Tuning a minibinder against a YbaB/EbfC family protein

The target is a nucleoid-associated protein of the YbaB/EbfC family from Actinomycetes, possibly just one domain of it: MQDLDSGPRPPRLDHERLRTNLLTVQQELGRVRATADSDDGLVSATVGGRGELLDLVLDPRIYRSTDSTALAETILGTVRDAVELAADEAFELTRDVLSAKATRDRADLAFDPLLEQLDRGGRP

The starting binder has 87 residues: SEEEEALIEFVIEVVKEVIREVMEEILGGEEELDEEDFEEGVENFRESFVEKLEAGRVSEDNLQDVVMALLVQLFMSLRRKMAARAQ

Predicted starting complex, target first:
């Protein structure tokens, strides 16, 4: 038990640290980027962690067809694929945090051997 | 036990406050979380925390980390629900 003073809260649950770490997680999710390509390789879409379209690359061979409706459908499908990939990456980030990776990320956290106990999944 | 119930209620109140502060900062005060989504998420957090506590996986030394991991789960669930409502 680490009760060194009579401050307003016990040191074992630090409200401000939870808040700042969660904001750090939000910033790291903002770095998520995923790229998808259409089946024919003519469309490439890159999206961010919030699903925002960041880049769209169209191969000049798209002009070999005049079917603009088919092209639009291909673009929309490629963007949706990229959104799904970004969502998958964001999910992997939450798994890392569940293993306490985000709490140990450069956010002023010391080494914590307790994470090995949690990761092993054993019951003490 | 009374001590475990007090711990649970303390953790829940801290988590609610942290989520509201972070969401308000991210949303800029223009949009709000749906209150039913928020309460559902908090209840899911509570169930997860109680489960870990009853399994003996919560200690004085790991409380901060356990709460942080579950808080991220809550946060991601709320972000997903907000995205679904925007569509």
């Amino acid at each position: 038990m680490q009760d060194l003073d009579s401050g307003p809260r016990p040191p074992r649950l630090d409200h401000e640290r939870l808040r700042t770490n969660l904001l750090t997680v939000q910033q790291e999710l903002g770095r998520v980027r995923a790229t998808a390509d259409s089946d024919d390789g003519l469309v490439s879409a890159t999206v961010g962690g919030r699903g925002e379209l960041l880049d769209l690359v169209l191969d000049p061979r798209i002009y070999r067809s005049t079917d603009s409706t088919a092209l639009a459908e291909t673009i929309l499908g490629t963007v949706r694929d990229a959104v799904e990939l970004a969502a998958d990456e964001a999910f992997e980030l939450t798994r890392d945090v569940l293993s306490a990776k985000a709490t140990r990320d450069r956010a002023d956290l010391a080494f914590d051997p307790l994470l090995e106990q949690l990761d092993r999944g054993g019951r003490p | 036990s009374e001590e475990e119930e007090a711990l649970i209620e303390f953790v829940i109140e801290v988590v609610k406050e942290v989520i509201r502060e972070v969401m308000e900062e991210i949303l800029g005060g223009e949009e709000e979380l749906d209150e039913e989504d928020f309460e559902e998420g908090v209840e899911n957090f509570r169930e997860s925390f109680v489960e870990k506590l009853e399994a003996g996986r919560v200690s004085e030394d790991n409380l901060q980390d356990v709460v942080m991991a579950l808080l991220v789960q809550l946060f991601m669930s709320l972000r997903r629900k907000m995205a679904a409502r925007a569509q």

The site centers on a target helix carrying H15, L18, R19, N21, L22, L23 and Q26, along with the preceding loop at L13 and D14 and a second helical patch around A90 and T94. The binder meets it with its first and third helices. All structures and effects here come from a prediction model, so real binding may differ.

Each step mutates the baseline, the best design so far. Mutations are always in the binder, and target residues are marked as such.

Step 1. In the first helix, E21 hydrogen-bonds to target H15 and forms a salt bridge with target R19. What is the verdict on E21->D?

Prediction: Neutral. The shorter aspartate only grazes both partners, and the binder shifts, bringing its V22 against target R19. Those polar links appear dispensable here, and the baseline stays.

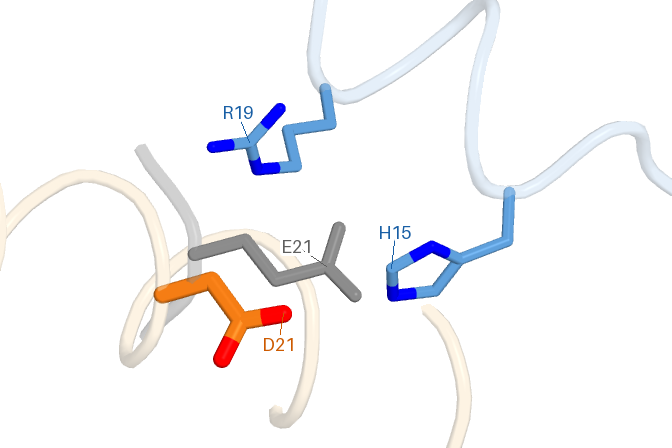
E21->D beside target H15 and R19, with the old side chain gray, the new one orange and target residues blue. Only one of the repeated predictions is pictured each time, with dashes for its possible hydrogen bonds; the description keeps to bonds found in a majority of the models.

Step 2. V18 rests against target H15, L18 and R19, loop residue N62 has no lasting contact, and M68, in the third helix, meets target L18, N21 and L22. Does V18->I/N62->Y/M68->S help or harm binding?

Prediction: It harms it badly. The model cannot place this binder reliably. Serine may be too short to cover the surface methionine did, but the three mutations cannot be judged separately.

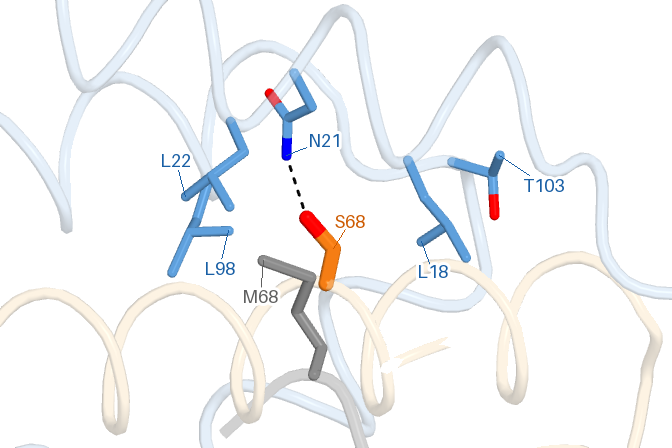
M68->S with target L18, N21 and L22.

Step 3. Farther along the third helix, R79 hydrogen-bonds to target Q26 and leans on target L29. How does the R79->I variant bind compared with the baseline?

Prediction: About as well. The binder settles differently, and isoleucine lies against target R50. That contact may offset the ones given up, but the mutation is not kept.

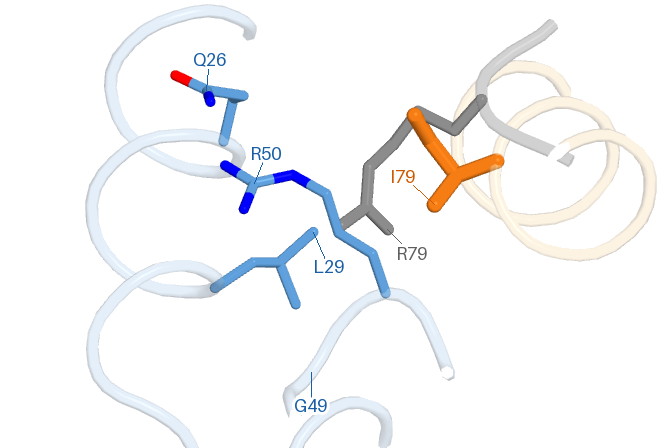
R79->I with target Q26, L29 and R50.

Step 4. V18 sits by target H15, L18 and R19, I26 touches target Q26, and V72 touches target T94. Say we make V18->D/I26->N/V72->H: gain, loss or no real change?

Prediction: A large loss, with no trustworthy bound arrangement. All three hydrophobic contact residues become polar or charged, and burying such groups is probably costly, though no single one can be blamed.

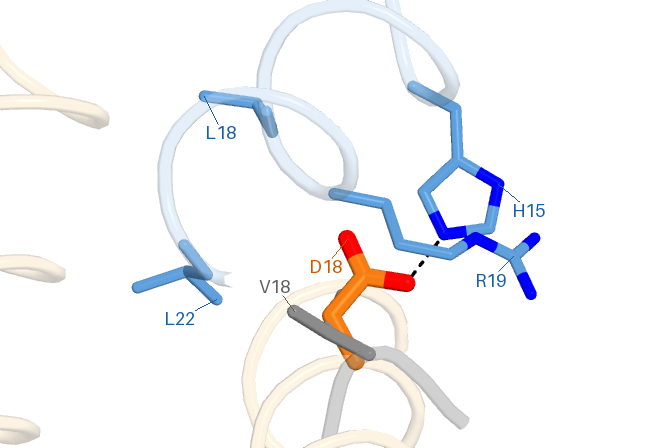
V18->D with target H15, L18, R19 and L22.

Step 5. V18 meets target H15, L18 and R19, M68 meets target L18, N21 and L22, and R79 meets target Q26 and L29. What is the verdict on V18->L/M68->Q/R79->M?

Prediction: Beneficial, and this becomes the baseline. Leucine keeps valine's partners and also reaches target L22. Glutamine hydrogen-bonds to target N21 while touching target L18 and L98, and methionine lies against target R50. Binder Q64 and D65 pick up target R17, the latter through a salt bridge, although some contacts go, including the bridge from E21 to target R19. Longer hydrophobic reach and a matched polar partner could both help, but the credit belongs to the set.

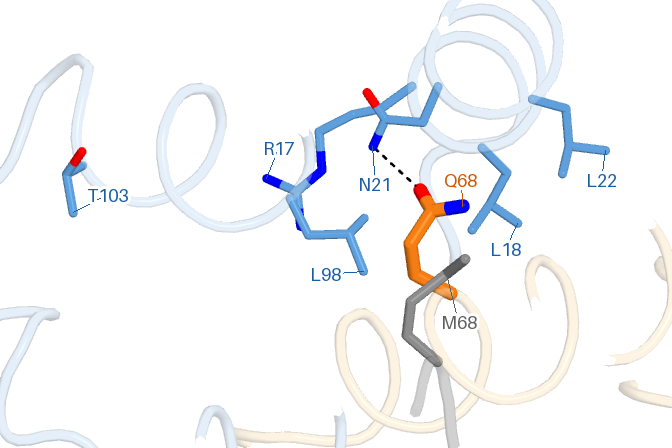
M68->Q with target R17, L18, N21, L22 and L98.

Step 6. In the third helix, L71 nestles against target L18 and L22. Does L71->F help or harm?

Prediction: It harms binding. Phenylalanine touches the same leucines, and binder V14 and V72 even add contacts, so the contacts alone do not explain it. The ring may be too bulky for this spot.

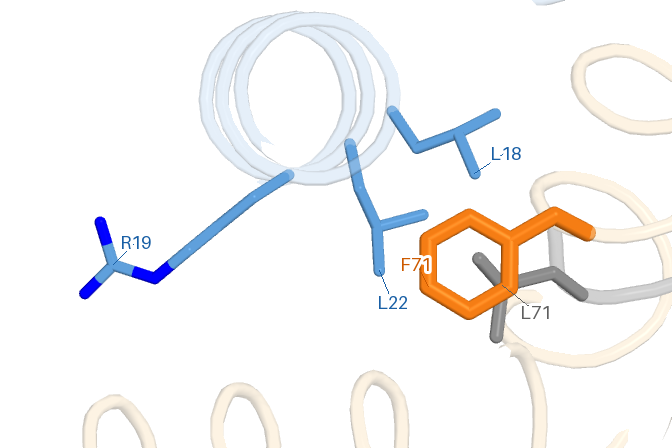
L71->F with target L18, R19 and L22.

Step 7. M76, also in the third helix, spans target L29, A90 and T94. How does M76->F compare with the baseline?

Prediction: It binds more weakly. The ring keeps target L29 and A90 but trades T94 for F91. Flexible methionine probably follows this surface better than a rigid aromatic.

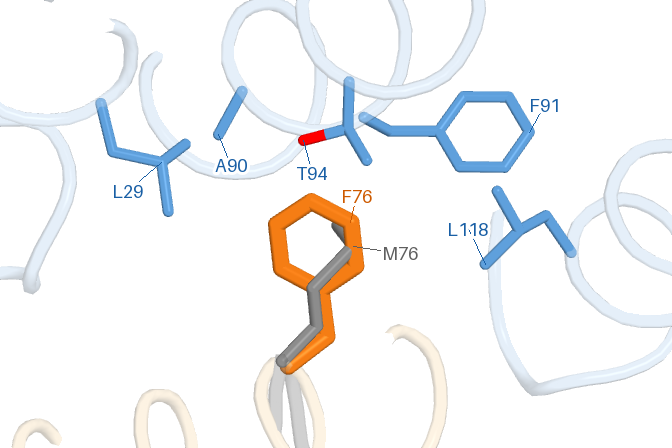
M76->F with target L29, A90, F91 and T94, the old binder overlaid on the new pose.

Step 8. Q68 hydrogen-bonds to target N21, F75 covers target L22, V25 and Q26, and M79 touches target R50. Say we build Q68->F/F75->Y/M79->R: gain, loss or no real change?

Prediction: A loss. The binder moves, the hydrogen bond to target N21 disappears, and binder Q64 and D65 let go of target R17. Tyrosine trades target V25 for L29, and the restored arginine sits near the like charge of target R50. Any of these could contribute.

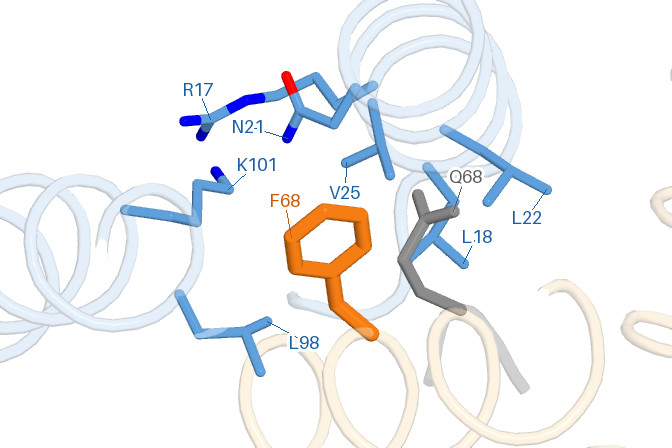
Q68->F with target R17, L18, N21 and K101.

Step 9. Along the third helix, Q64 hydrogen-bonds to the backbone of target D14, V72 touches target V25 and T94, and A83 touches target R50. What is the verdict on Q64->M/V72->E/A83->G?

Prediction: Detrimental. Methionine adds contact with target L13 and L18 but cannot make the hydrogen bond. Glutamate loses target T94 and puts a charge beside target V25, while glycine hardly reaches target R50 and may loosen the helix. Their shares of the loss are unknown.

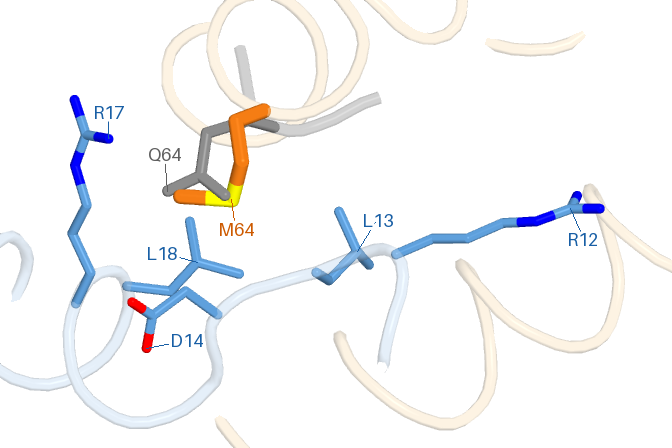
Q64->M with target L13, D14, R17 and L18.

Step 10. Binder L18 contacts target H15, L18, R19 and L22. Does L18->I help or harm?

Prediction: Neither, really. Isoleucine loses target L22 but keeps the rest, suggesting that this extra reach matters little. Leucine stays.

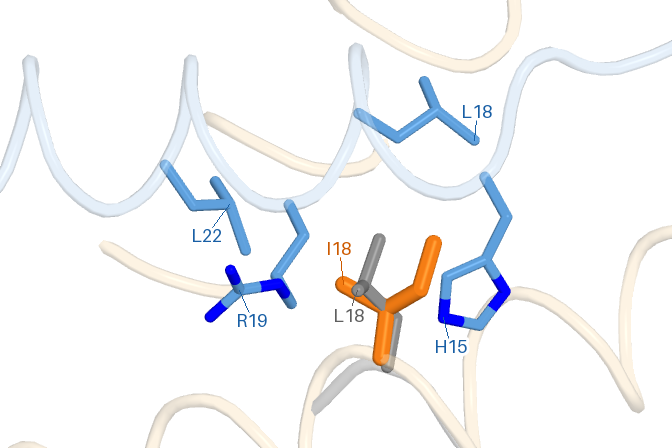
L18->I with target H15, L18, R19 and L22, the old binder overlaid on the new pose.

Step 11. V11 just brushes target L13, E21 hydrogen-bonds to target H15, and V72 meets target V25 and T94. How does V11->K/E21->H/V72->F bind relative to the baseline?

Prediction: Far more weakly, and the model finds no convincing placement. A ring at 72 could crowd the target, but the lysine and histidine may contribute too.

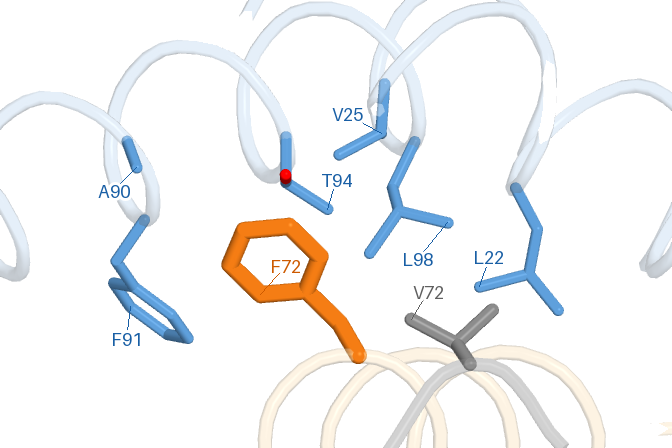
V72->F with target L22, V25, T94 and L98.

Step 12. Early in the first helix, L7 touches target P11. Say we try L7->V: gain, loss or no real change?

Prediction: No real change. The binder shifts, yet valine still reaches the proline. This edge contact seems to tolerate a smaller side chain, and the baseline stands.

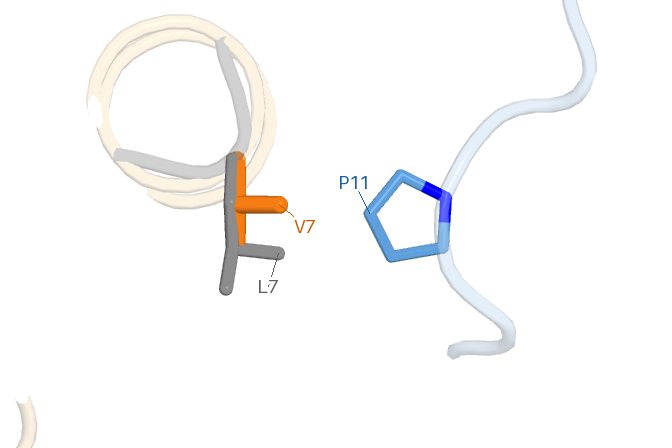
L7->V with target P11, the old binder overlaid on the new pose.

Step 13. Back to L71, which lies against target L18 and L22. What is the verdict on L71->N?

Prediction: Neutral, so leucine remains. Asparagine keeps only target L22, and binder E25 loses target L23. Taken with the phenylalanine result, this suggests that extra bulk matters more here than lost hydrophobicity.

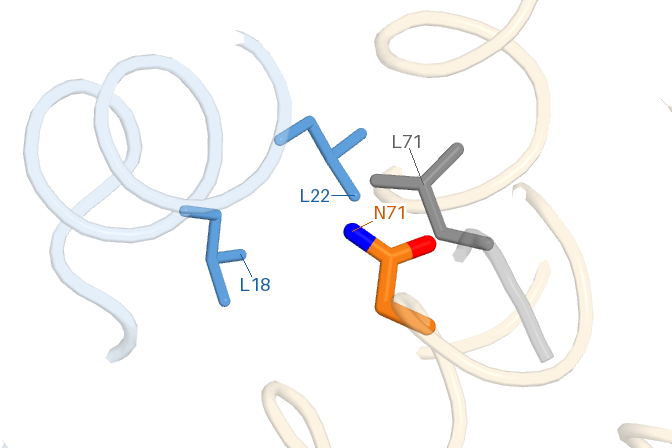
L71->N with target L18 and L22.

Step 14. Near the end of the third helix, M82 has no consistent contact with the target. Does M82->A help or harm?

Prediction: It helps, and becomes the new baseline. Alanine itself only skims target R50, but binder E31 now forms a salt bridge with that arginine, and the backbone of binder M79 hydrogen-bonds to it. E21 regains its bridge to target R19, while E25 loses target L23. Removing bulk may let target R50 settle against the binder.

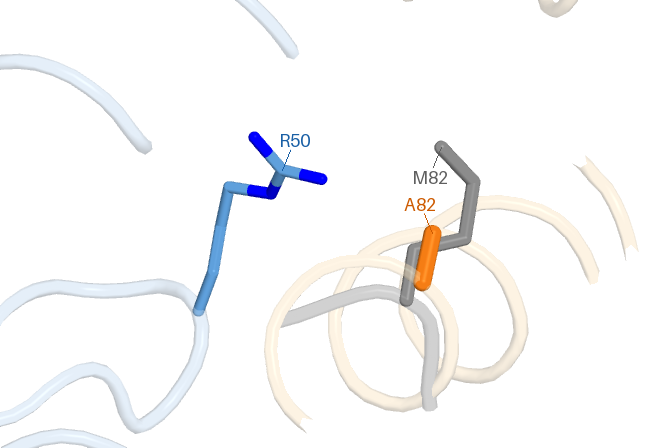
M82->A with target R50, the old binder overlaid on the new pose.

Step 15. V72 now sits among target V25, T94 and L98. How does V72->Y compare with the baseline?

Prediction: It binds far more weakly. Tyrosine reaches target N21 and L22 but loses L98, and binder Q64, F75 and M76 lose target R17, V25 and T94, respectively. The ring probably wedges the surfaces apart. That fits the earlier variants with larger residues here, though those carried other mutations.

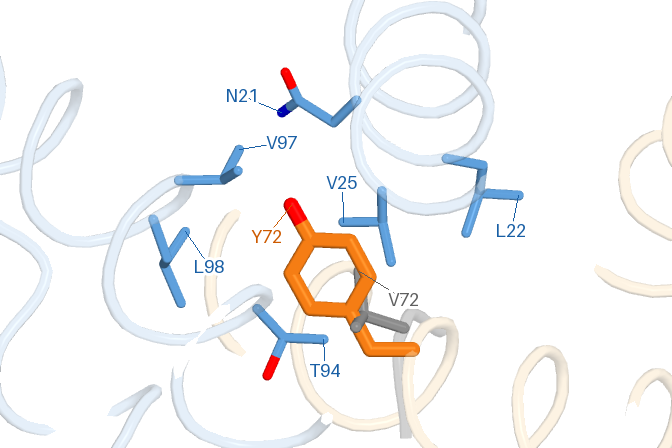
V72->Y with target N21, L22, V25, T94 and L98.

Step 16. R80, in the third helix, lies alongside target R50. Say we introduce R80->F: gain, loss or no real change?

Prediction: A loss. Phenylalanine keeps target R50 and adds target G49 and A87, so the contacts offer no clear explanation. A flexible polar side chain may simply suit this edge better.

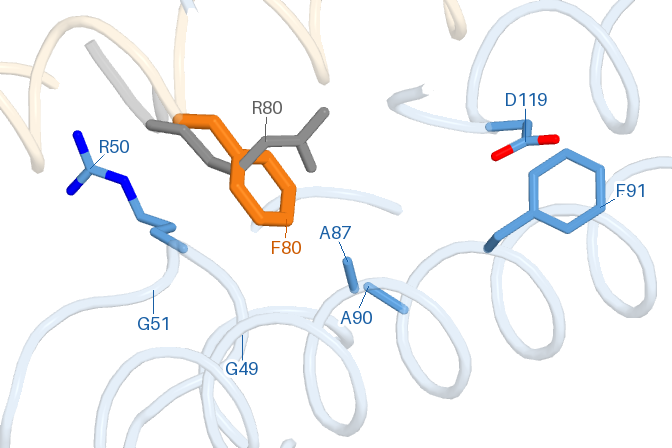
R80->F with target G49, R50 and A87.

Step 17. F75 covers target L22, V25 and Q26. What is the verdict on F75->H?

Prediction: Strongly detrimental. Histidine hydrogen-bonds to target Q26 but loses target V25, and the backbone of binder M79 loses its bond to target R50. A smaller, polar ring is probably a poor cover for this largely hydrophobic patch.

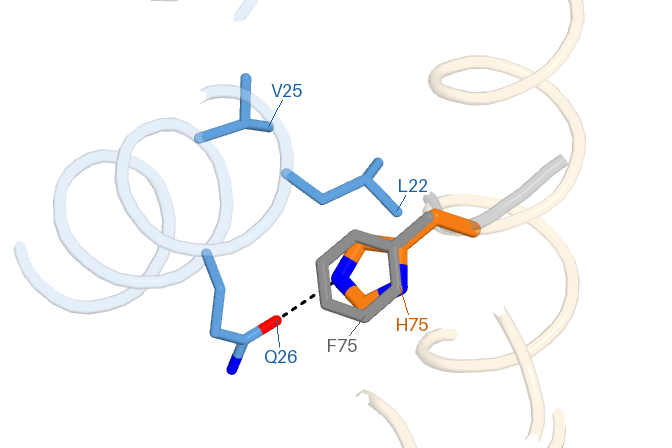
F75->H with target L22, V25 and Q26.

Step 18. With F75 again resting on target L22, V25 and Q26, does F75->Y help or harm?

Prediction: It harms binding, though less than histidine. Tyrosine also loses target V25, and a new hydrogen bond from binder Q68 to the backbone of target L18 does not compensate. Both results point to a preference for a nonpolar ring.

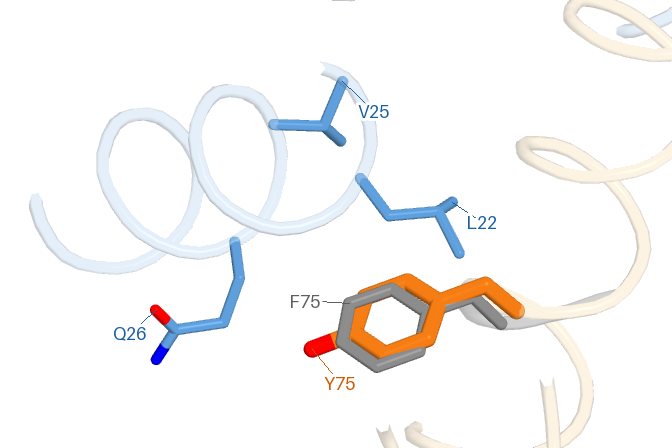
F75->Y with target L22, V25 and Q26.

The best design comes from step 14 and carries V18->L/M68->Q/R79->M/M82->A. It is predicted to bind far better than the start, with a confidently modelled interface: SEEEEALIEFVIEVVKELIREVMEEILGGEEELDEEDFEEGVENFRESFVEKLEAGRVSEDNLQDVVQALLVQLFMSLMRKAAARAQ

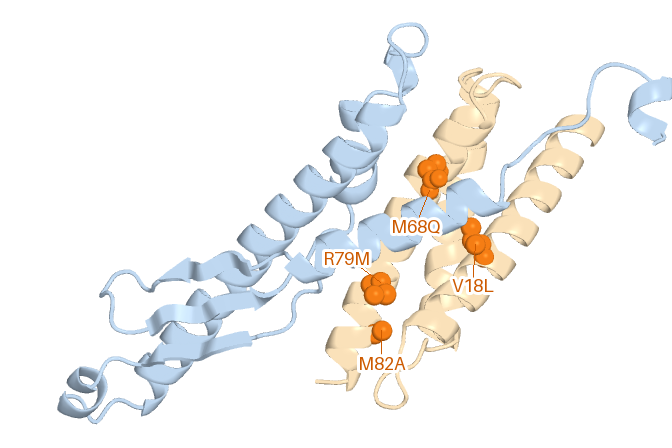
The final complex, with the target pale blue, the binder pale orange and side chains that differ from the start as orange spheres.

So what does this target want? The predictions favor a hydrophobic core over target L13, L18, L22, V25, L29 and T94. Binder F10, V14, L63 and V67 cover target L13, and leucine or isoleucine serves at binder position 18. The most demanding positions tested lie in the third helix: a small valine at 72, a nonpolar phenylalanine at 75 and a flexible methionine at 76. Positions 7 and 71 tolerate the smaller residues tried.

Around that core, the favored design matches the target's polar groups: Q64 to the backbone of target D14, Q68 to target N21, and acidic residues to target R17, R19 and R50, though most of these pairings were never tested alone. Near target R50, it has an uncharged residue at 79, arginine at 80 and a small alanine at 82. The predictions argue against adding aromatic rings at 71, 72, 76 or 80, putting a polar ring at 75, or making several hydrophobic contact residues polar at once.